Nanobody variants against a stress-response A/B barrel protein

The target was a stress-response A/B barrel domain-containing protein from the Terrabacteria group.

Target sequence, possibly one domain of the protein: MIVHIVLFKWTEEATPEAIAGALEGLGQLKAKIPGIIDLSCGTNFSERSQGFQHGLVVKFTDKTALEAYTPHPDHQAVVQNLIKPILAEILAVDYEV

Starting nanobody sequence: QLQLQESGPGLVKPSETLSLTCTVSGGSITASGYAWSWIRQPPGKGLEWIGHIDEFGITEYNPSLENRVTISVDTSKNQFSLKLSSVTAADTAVYYCARGRFIGLGRYEIDYRGQGTLVTVSS

In silico complex, binder last:
């Protein structure tokens, strides 16, 4: 099982509506992309956030599922249309369990 | 240290496809926050951006070239490539591969560039 963790830092120009749309688009990917065991996202309430405002956790069956997810058209559409226009910084962590 | 090295034929016949490969060392082509770019400089002219590909496989191309350009990635070899179809003498240029760092709002800024390779289109 692969755990894929992503932290997002949005630009100052990012509206609450645009941020909500990006998170909703990410949330819908579980139903659209094979090999996702679980997907969650939410507000970062940690005092040790370093300015990262939201997190995403995706659990995949294996590395092949993660490799197929990355270039998947539905994932690309969310990244290109909803995330990149409001994104300031991104951090990713991938590990196997 | 990140290094970028262009490779491919230096001479291409008119109407054929120009094909170049960029080998990346000292860093991963799948690293987050970067796009992998091709740029060129025709003799006596300024730099022209051709296009890029990001870690998700999302491509963007110069509108003046987009009908003839394909940029792709081979993650197993840590390489990315350019194919430019139907070349003419106007496509003679020094071709560079480059890395762009994401600077927000869907934009990238070049932070590393290869040495460049001259490609001549000639019959």
């Amino acid at each position: 099982m692969i755990v894929h963790i992503v932290l997002f830092k949005w630009t100052e120009e990012a509206t609450p509506e645009a941020i909500a749309g990006a998170l909703e688009g990410l949330g819908q990917l579980k139903a659209k992309i094979p090999g996702i065991i679980d997907l969650s996202c939410g507000t970062n309430f940690s005092e040790r956030s370093q300015g990262f405002q939201h997190g995403l956790v995706v659990k995949f069956t294996d590395k092949t599922a993660l490799e197929a997810y990355t270039p998947h058209p539905d994932h690309q559409a969310v990244v290109q249309n909803l995330i990149k226009p409001i994104l300031a910084e991104i951090l990713a962590v991938d590990y196997e369990v | 240290q990140l290094q970028l090295q262009e490779s491919g034929p230096g001479l291409v016949k008119p109407s054929e496809t120009l094909s170049l490969t960029c080998t990346v060392s000292g860093g991963s082509i799948t690293a987050s926050g970067y796009a992998w770019s091709w740029i060129r400089q025709p003799p006596g002219k300024g730099l022209e951006w051709i296009g890029h590909i990001d870690e998700f496989g999302i491509t963007e191309y110069n509108p003046s070239l987009e009908n003839r350009v394909t940029i792709s990635v081979d993650t197993s070899k840590n390489q990315f490539s350019l194919k430019l179809s139907s070349v003419t003498a106007a496509d003679t240029a020094v071709y560079y591969c480059a890395r762009g760092r994401f600077i927000g709002l869907g934009r990238y800024e070049i932070d590393y560039r290869g040495q460049g390779t001259l490609v001549t289109v000639s019959s």

The site ran from a helix carrying the target's His75, Gln76, Val79 and Gln80 into a loop carrying Lys84 and Leu87. Residues are numbered sequentially along each chain, not by an antibody scheme. All structures and changes in binding were computed predictions, with nothing measured at the bench.

In the starting binder's CDR2, Phe56 and Ile58 lay against the target helix, and Asp54 formed a salt bridge with the target's Lys84. In CDR3, Gly106 and Tyr108 hydrogen-bonded to the same lysine, while Phe102 rested on the target's Leu87. This nanobody was the initial working design, the best so far, from which each variant was made and against which it was judged.

S32Y, in CDR1, underperformed the working design in silico by a wide margin. The binder's Ser32 had only grazed the target's Ile90, and with tyrosine there the complex could not be modelled with confidence. Tyrosine is much larger than serine, but the contacts did not explain the loss.

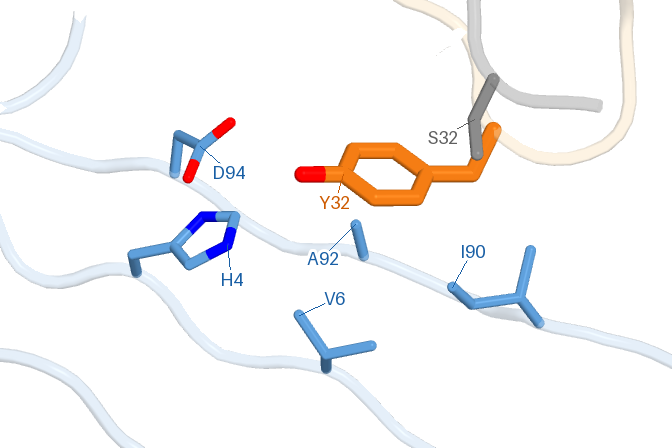
S32Y near the target's His4, Ile90, Ala92 and Asp94, with the old side chain in gray, the new one in orange and target residues in blue. Each close-up shows one of several predicted models, with close polar atoms joined by dashes; a bond that most other predictions lack is treated as absent in the text.

G104R, in CDR3, underperformed in silico. The binder's Gly104 had made glancing contact with the target's Leu87, and the arginine variant had no reliable placement. Glycine can adopt backbone angles that other residues resist, so the loop may have needed that freedom, or may have been a poor home for a long, positive side chain.

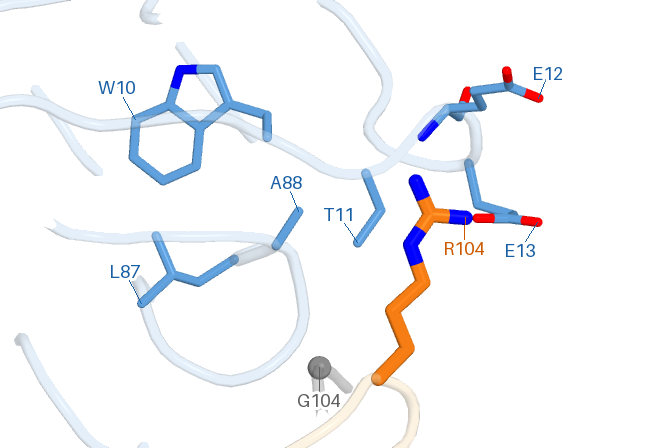
G104R, overlaid on the working design's pose, with the target's Thr11, Glu12, Glu13 and Leu87.

With E60D in CDR2, the nanobody underperformed in silico. Its Glu60 had held no consistent contact with the target, yet shortening the side chain while keeping its charge left the docking uncertain. Any effect was presumably indirect.

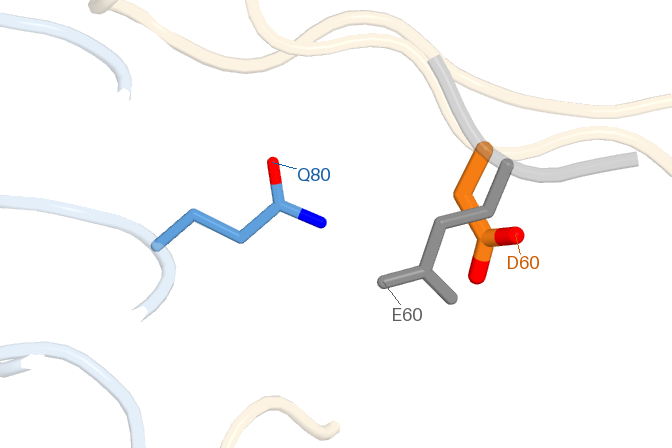
E60D with the target's Gln80.

The F56D variant underperformed heavily in silico. The binder's Phe56 had packed against the target's His75 and Val79, with a backbone hydrogen bond to Gln76, whereas aspartate gave no dependable complex. Replacing a broad aromatic face with a small charged group probably removed nonpolar packing that held CDR2 on the helix.

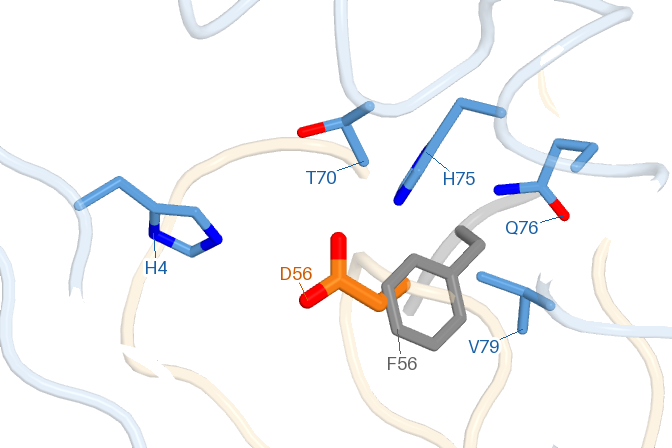
F56D among the target's Thr70, His75, Gln76 and Val79.

I58L underperformed sharply in silico. The binder's Ile58 had nestled among the target's Gln76, Val79 and Gln80, and the leucine variant could not be placed confidently. The two residues match in size and are both hydrophobic, which suggested that the fit depended on isoleucine's branch close to the backbone.

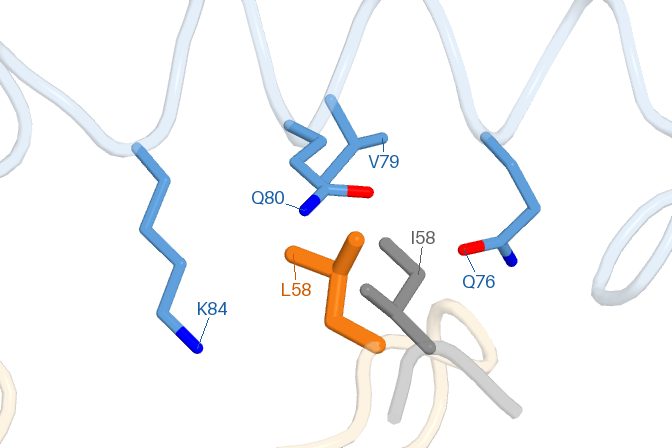
I58L beside the target's Gln76, Val79, Gln80 and Lys84.

In CDR3, L105I underperformed the working design in silico. The binder's Leu105 had brushed the target's Thr11, Lys84, Pro85 and Leu87, and no trustworthy arrangement emerged with isoleucine. Branching next to the backbone restricts its shape and may have hindered the loop's approach.

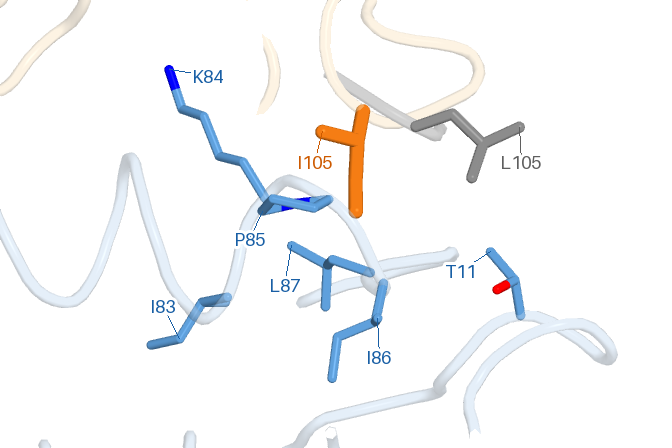
L105I, overlaid on the working design's pose, with the target's Thr11, Lys84, Pro85 and Leu87.

The CDR2 mutation I58Y underperformed greatly in silico. Isoleucine's packing on the target's Gln76, Val79 and Gln80 gave way to an uncertain complex. A long, flat ring was probably a poor match for a spot that suited a compact side chain.

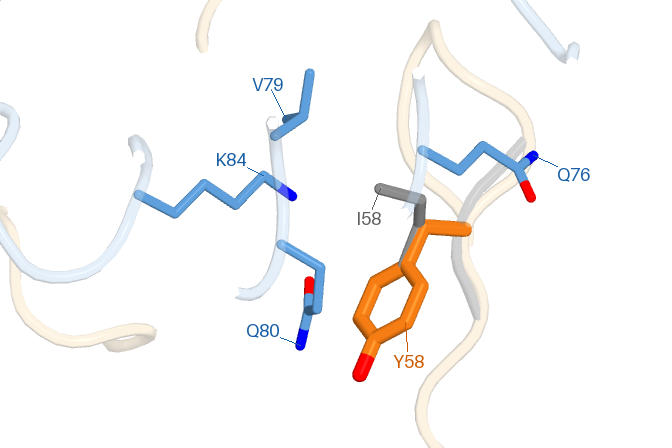
I58Y, overlaid on the working design's pose, with the target's Gln76, Val79 and Gln80.

D54W underperformed in silico, and the gap was large. The binder's Asp54 had paired its negative charge with the target's Lys84, and the tryptophan variant found no convincing position. The lost salt bridge was a likely cause, although this mutation could not separate that from the added bulk.

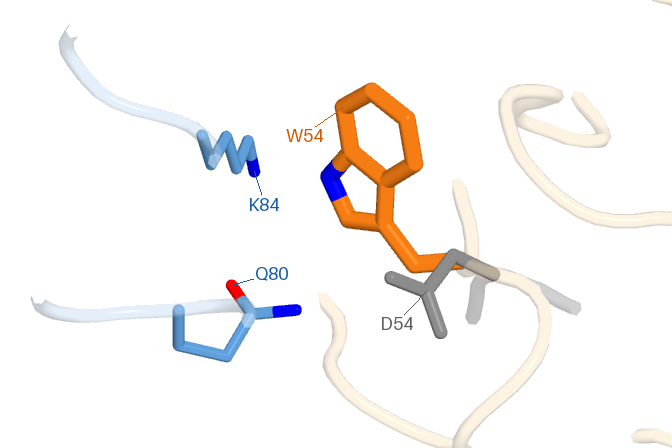
D54W near the target's Gln80 and Lys84.

The variant carrying G106E strongly underperformed in silico. The binder's Gly106 had shared a main-chain hydrogen bond with the target's Lys84, while glutamate left the binding mode unresolved. Glutamate has the same backbone groups, so its side chain may have prevented the close approach or conformation that the bond required. None of the mutations to this point was kept.

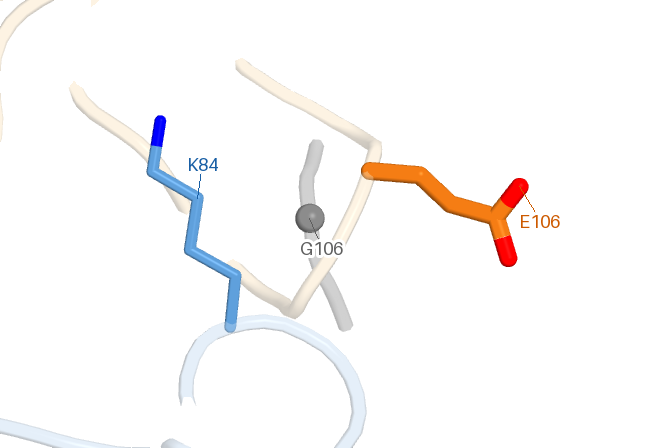
G106E, overlaid on the working design's pose, with the target's Lys84.

G57H, in CDR2, outperformed the working design in silico. Where the binder's Gly57 had scarcely reached the target's Gln76, histidine packed against the target's Pro71. Aromatic rings often sit well on proline, and this one plausibly widened the patch formed by its neighbours Phe56 and Ile58. The variant became the working design.

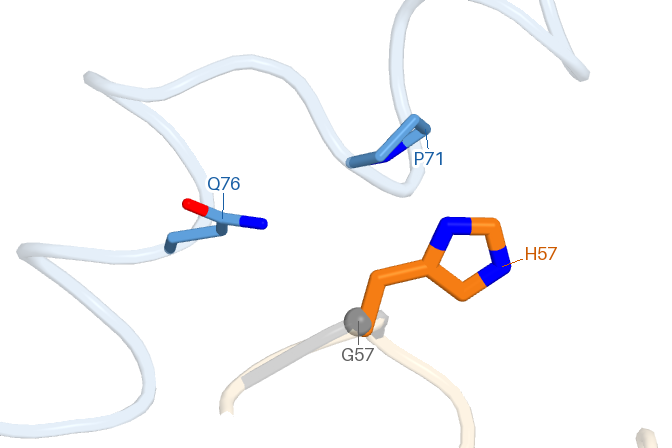
G57H with the target's Pro71 and Gln76.

G104K underperformed this new working design in silico by a large margin. The binder's Gly104 had still only skimmed the target's Leu87, and lysine yielded no reliable complex. As with arginine, lost backbone freedom or an ill-suited long, positive side chain seemed a likelier cause than the loss of so light a contact.

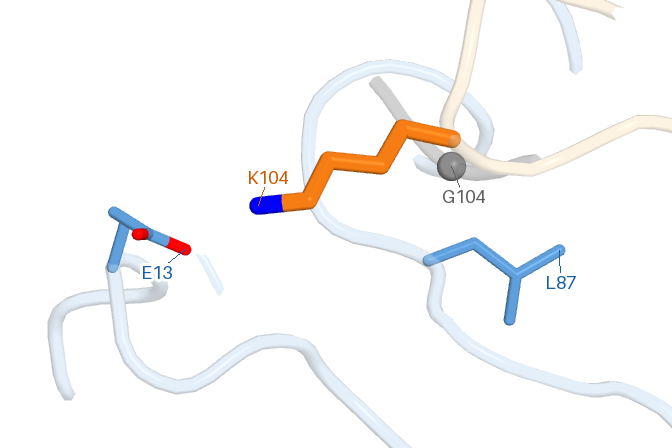
G104K, overlaid on the working design's pose, with the target's Glu13 and Leu87.

S32Y, now made with His57 in place, performed about level with the working design in silico. The binder's Ser32 had lightly touched the target's Ile90 and Ala92, whereas tyrosine hydrogen-bonded to the target's His4 and Asp94 and lay against His4 and Ala92. These contacts brought no clear predicted gain, and the mutation was not kept. The contrast with its earlier result suggested that its effect depended on the rest of the binder.

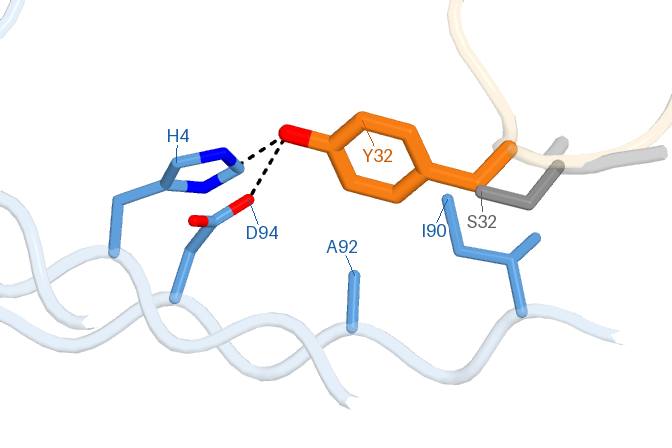
S32Y in the His57 background, with the target's His4, Ile90, Ala92 and Asp94.

In CDR3, F102I underperformed severely in silico. The binder's Phe102 had covered the target's Leu87, and with isoleucine the docking became unreliable. Hydrophobicity alone was apparently insufficient without the reach and flat face of a ring.

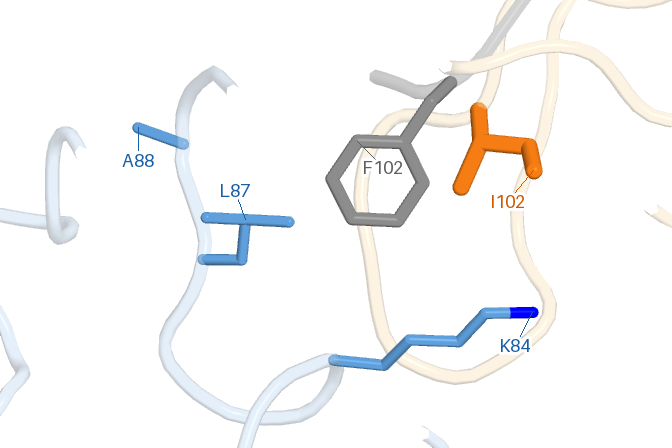
F102I, overlaid on the working design's pose, with the target's Lys84, Leu87 and Ala88.

Repeated alongside His57, I58Y again underperformed by a wide margin in silico. Isoleucine had retained its seat on the target's Gln76, Val79 and Gln80, and tyrosine once more gave no credible complex. The neighbouring histidine evidently could not compensate.

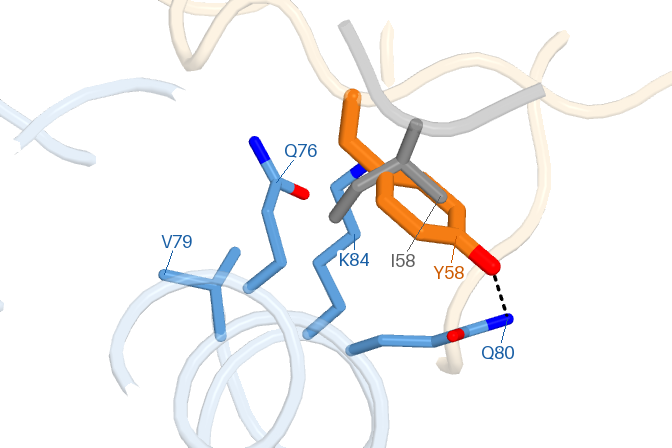
I58Y in the His57 background, with the target's Gln76, Val79 and Gln80.

At the same position, I58E underperformed steeply in silico. No confident interface replaced isoleucine's packing on the helix. A carboxylate beside the target's Val79 would probably be costly to bury, and the nearby positive charge of Lys84 did not appear to offset that.

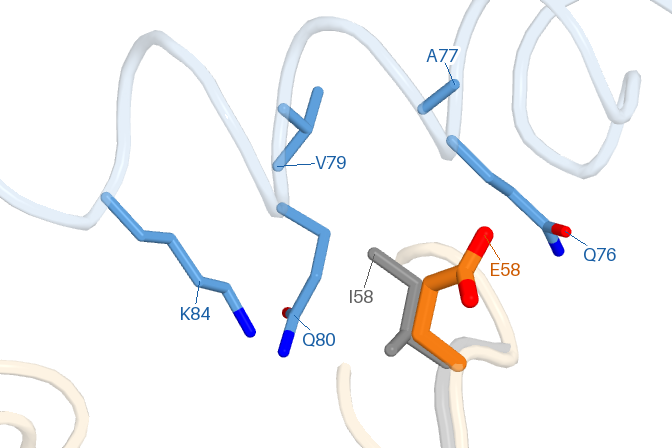
I58E, overlaid on the working design's pose, with the target's Gln76, Val79, Gln80 and Lys84.

F102Y roughly matched the working design in silico. Tyrosine preserved phenylalanine's packing on the target's Leu87, extended it to Ala88 and hydrogen-bonded to the Leu87 backbone. Meanwhile, the main-chain bond between the binder's Gly106 and the target's Lys84 was lost. The gains and the loss may have cancelled, and Phe102 was retained.

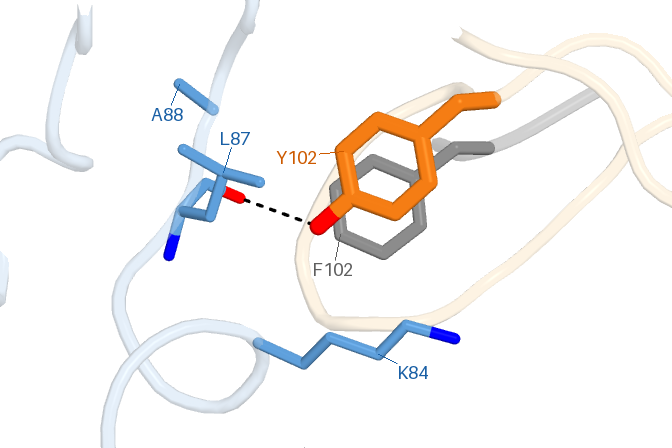
F102Y beside the target's Lys84, Leu87 and Ala88.

With L105G in CDR3, the nanobody outperformed the working design in silico. In the His57 background, the binder's Leu105 had leaned on the target's Thr11, while glycine instead made a main-chain hydrogen bond with the target's Leu87. Removing the side chain probably let the two backbones meet, a reading consistent with the poorer result for the more constrained isoleucine. The mutation was kept.

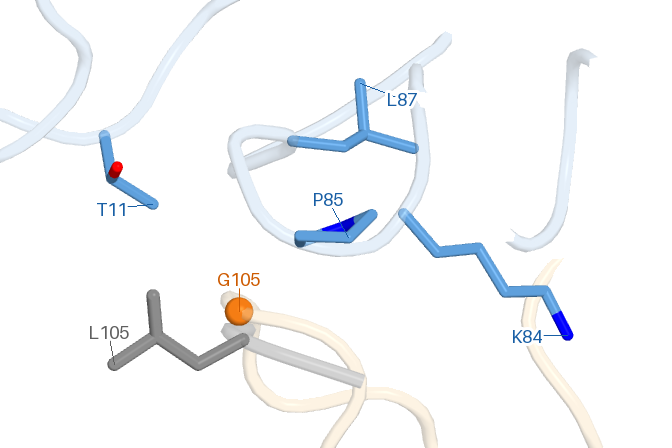
L105G with the target's Thr11, Lys84, Pro85 and Leu87.

The best design overall was G57H+L105G. It far outperformed the starting nanobody in silico, although its interface was predicted with only moderate confidence.

Final sequence: QLQLQESGPGLVKPSETLSLTCTVSGGSITASGYAWSWIRQPPGKGLEWIGHIDEFHITEYNPSLENRVTISVDTSKNQFSLKLSSVTAADTAVYYCARGRFIGGGRYEIDYRGQGTLVTVSS

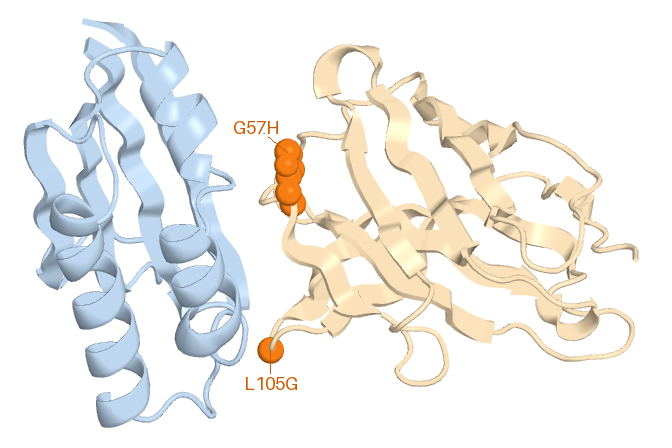
The whole final complex, with the target in pale blue, the binder in pale orange and the G57H+L105G positions as orange spheres.

Taken together, the predictions favored a binder that held the target helix with CDR2 side chains and the adjoining loop largely with CDR3. At the helix, they favored an aromatic Phe56 against the target's His75 and Val79, His57 against Pro71, and the particular shape of Ile58 among Gln76, Val79 and Gln80. The target's Lys84 was best served by the binder's negative Asp54, with hydrogen bonds from the Gly106 backbone and from Tyr108, which was never varied. The target's Leu87 called for an aromatic ring at binder position 102, either phenylalanine or tyrosine, and a backbone partner in Gly105.

The predictions argued against leucine, tyrosine or glutamate at binder position 58, against removing the rings at 56 and 102, and against trading the charge at 54 for bulk. Shortening Glu60 was also disfavored, and tyrosine at 32 was neutral at best. Across binder positions 104 to 106, glycine was preferred to every larger residue tried.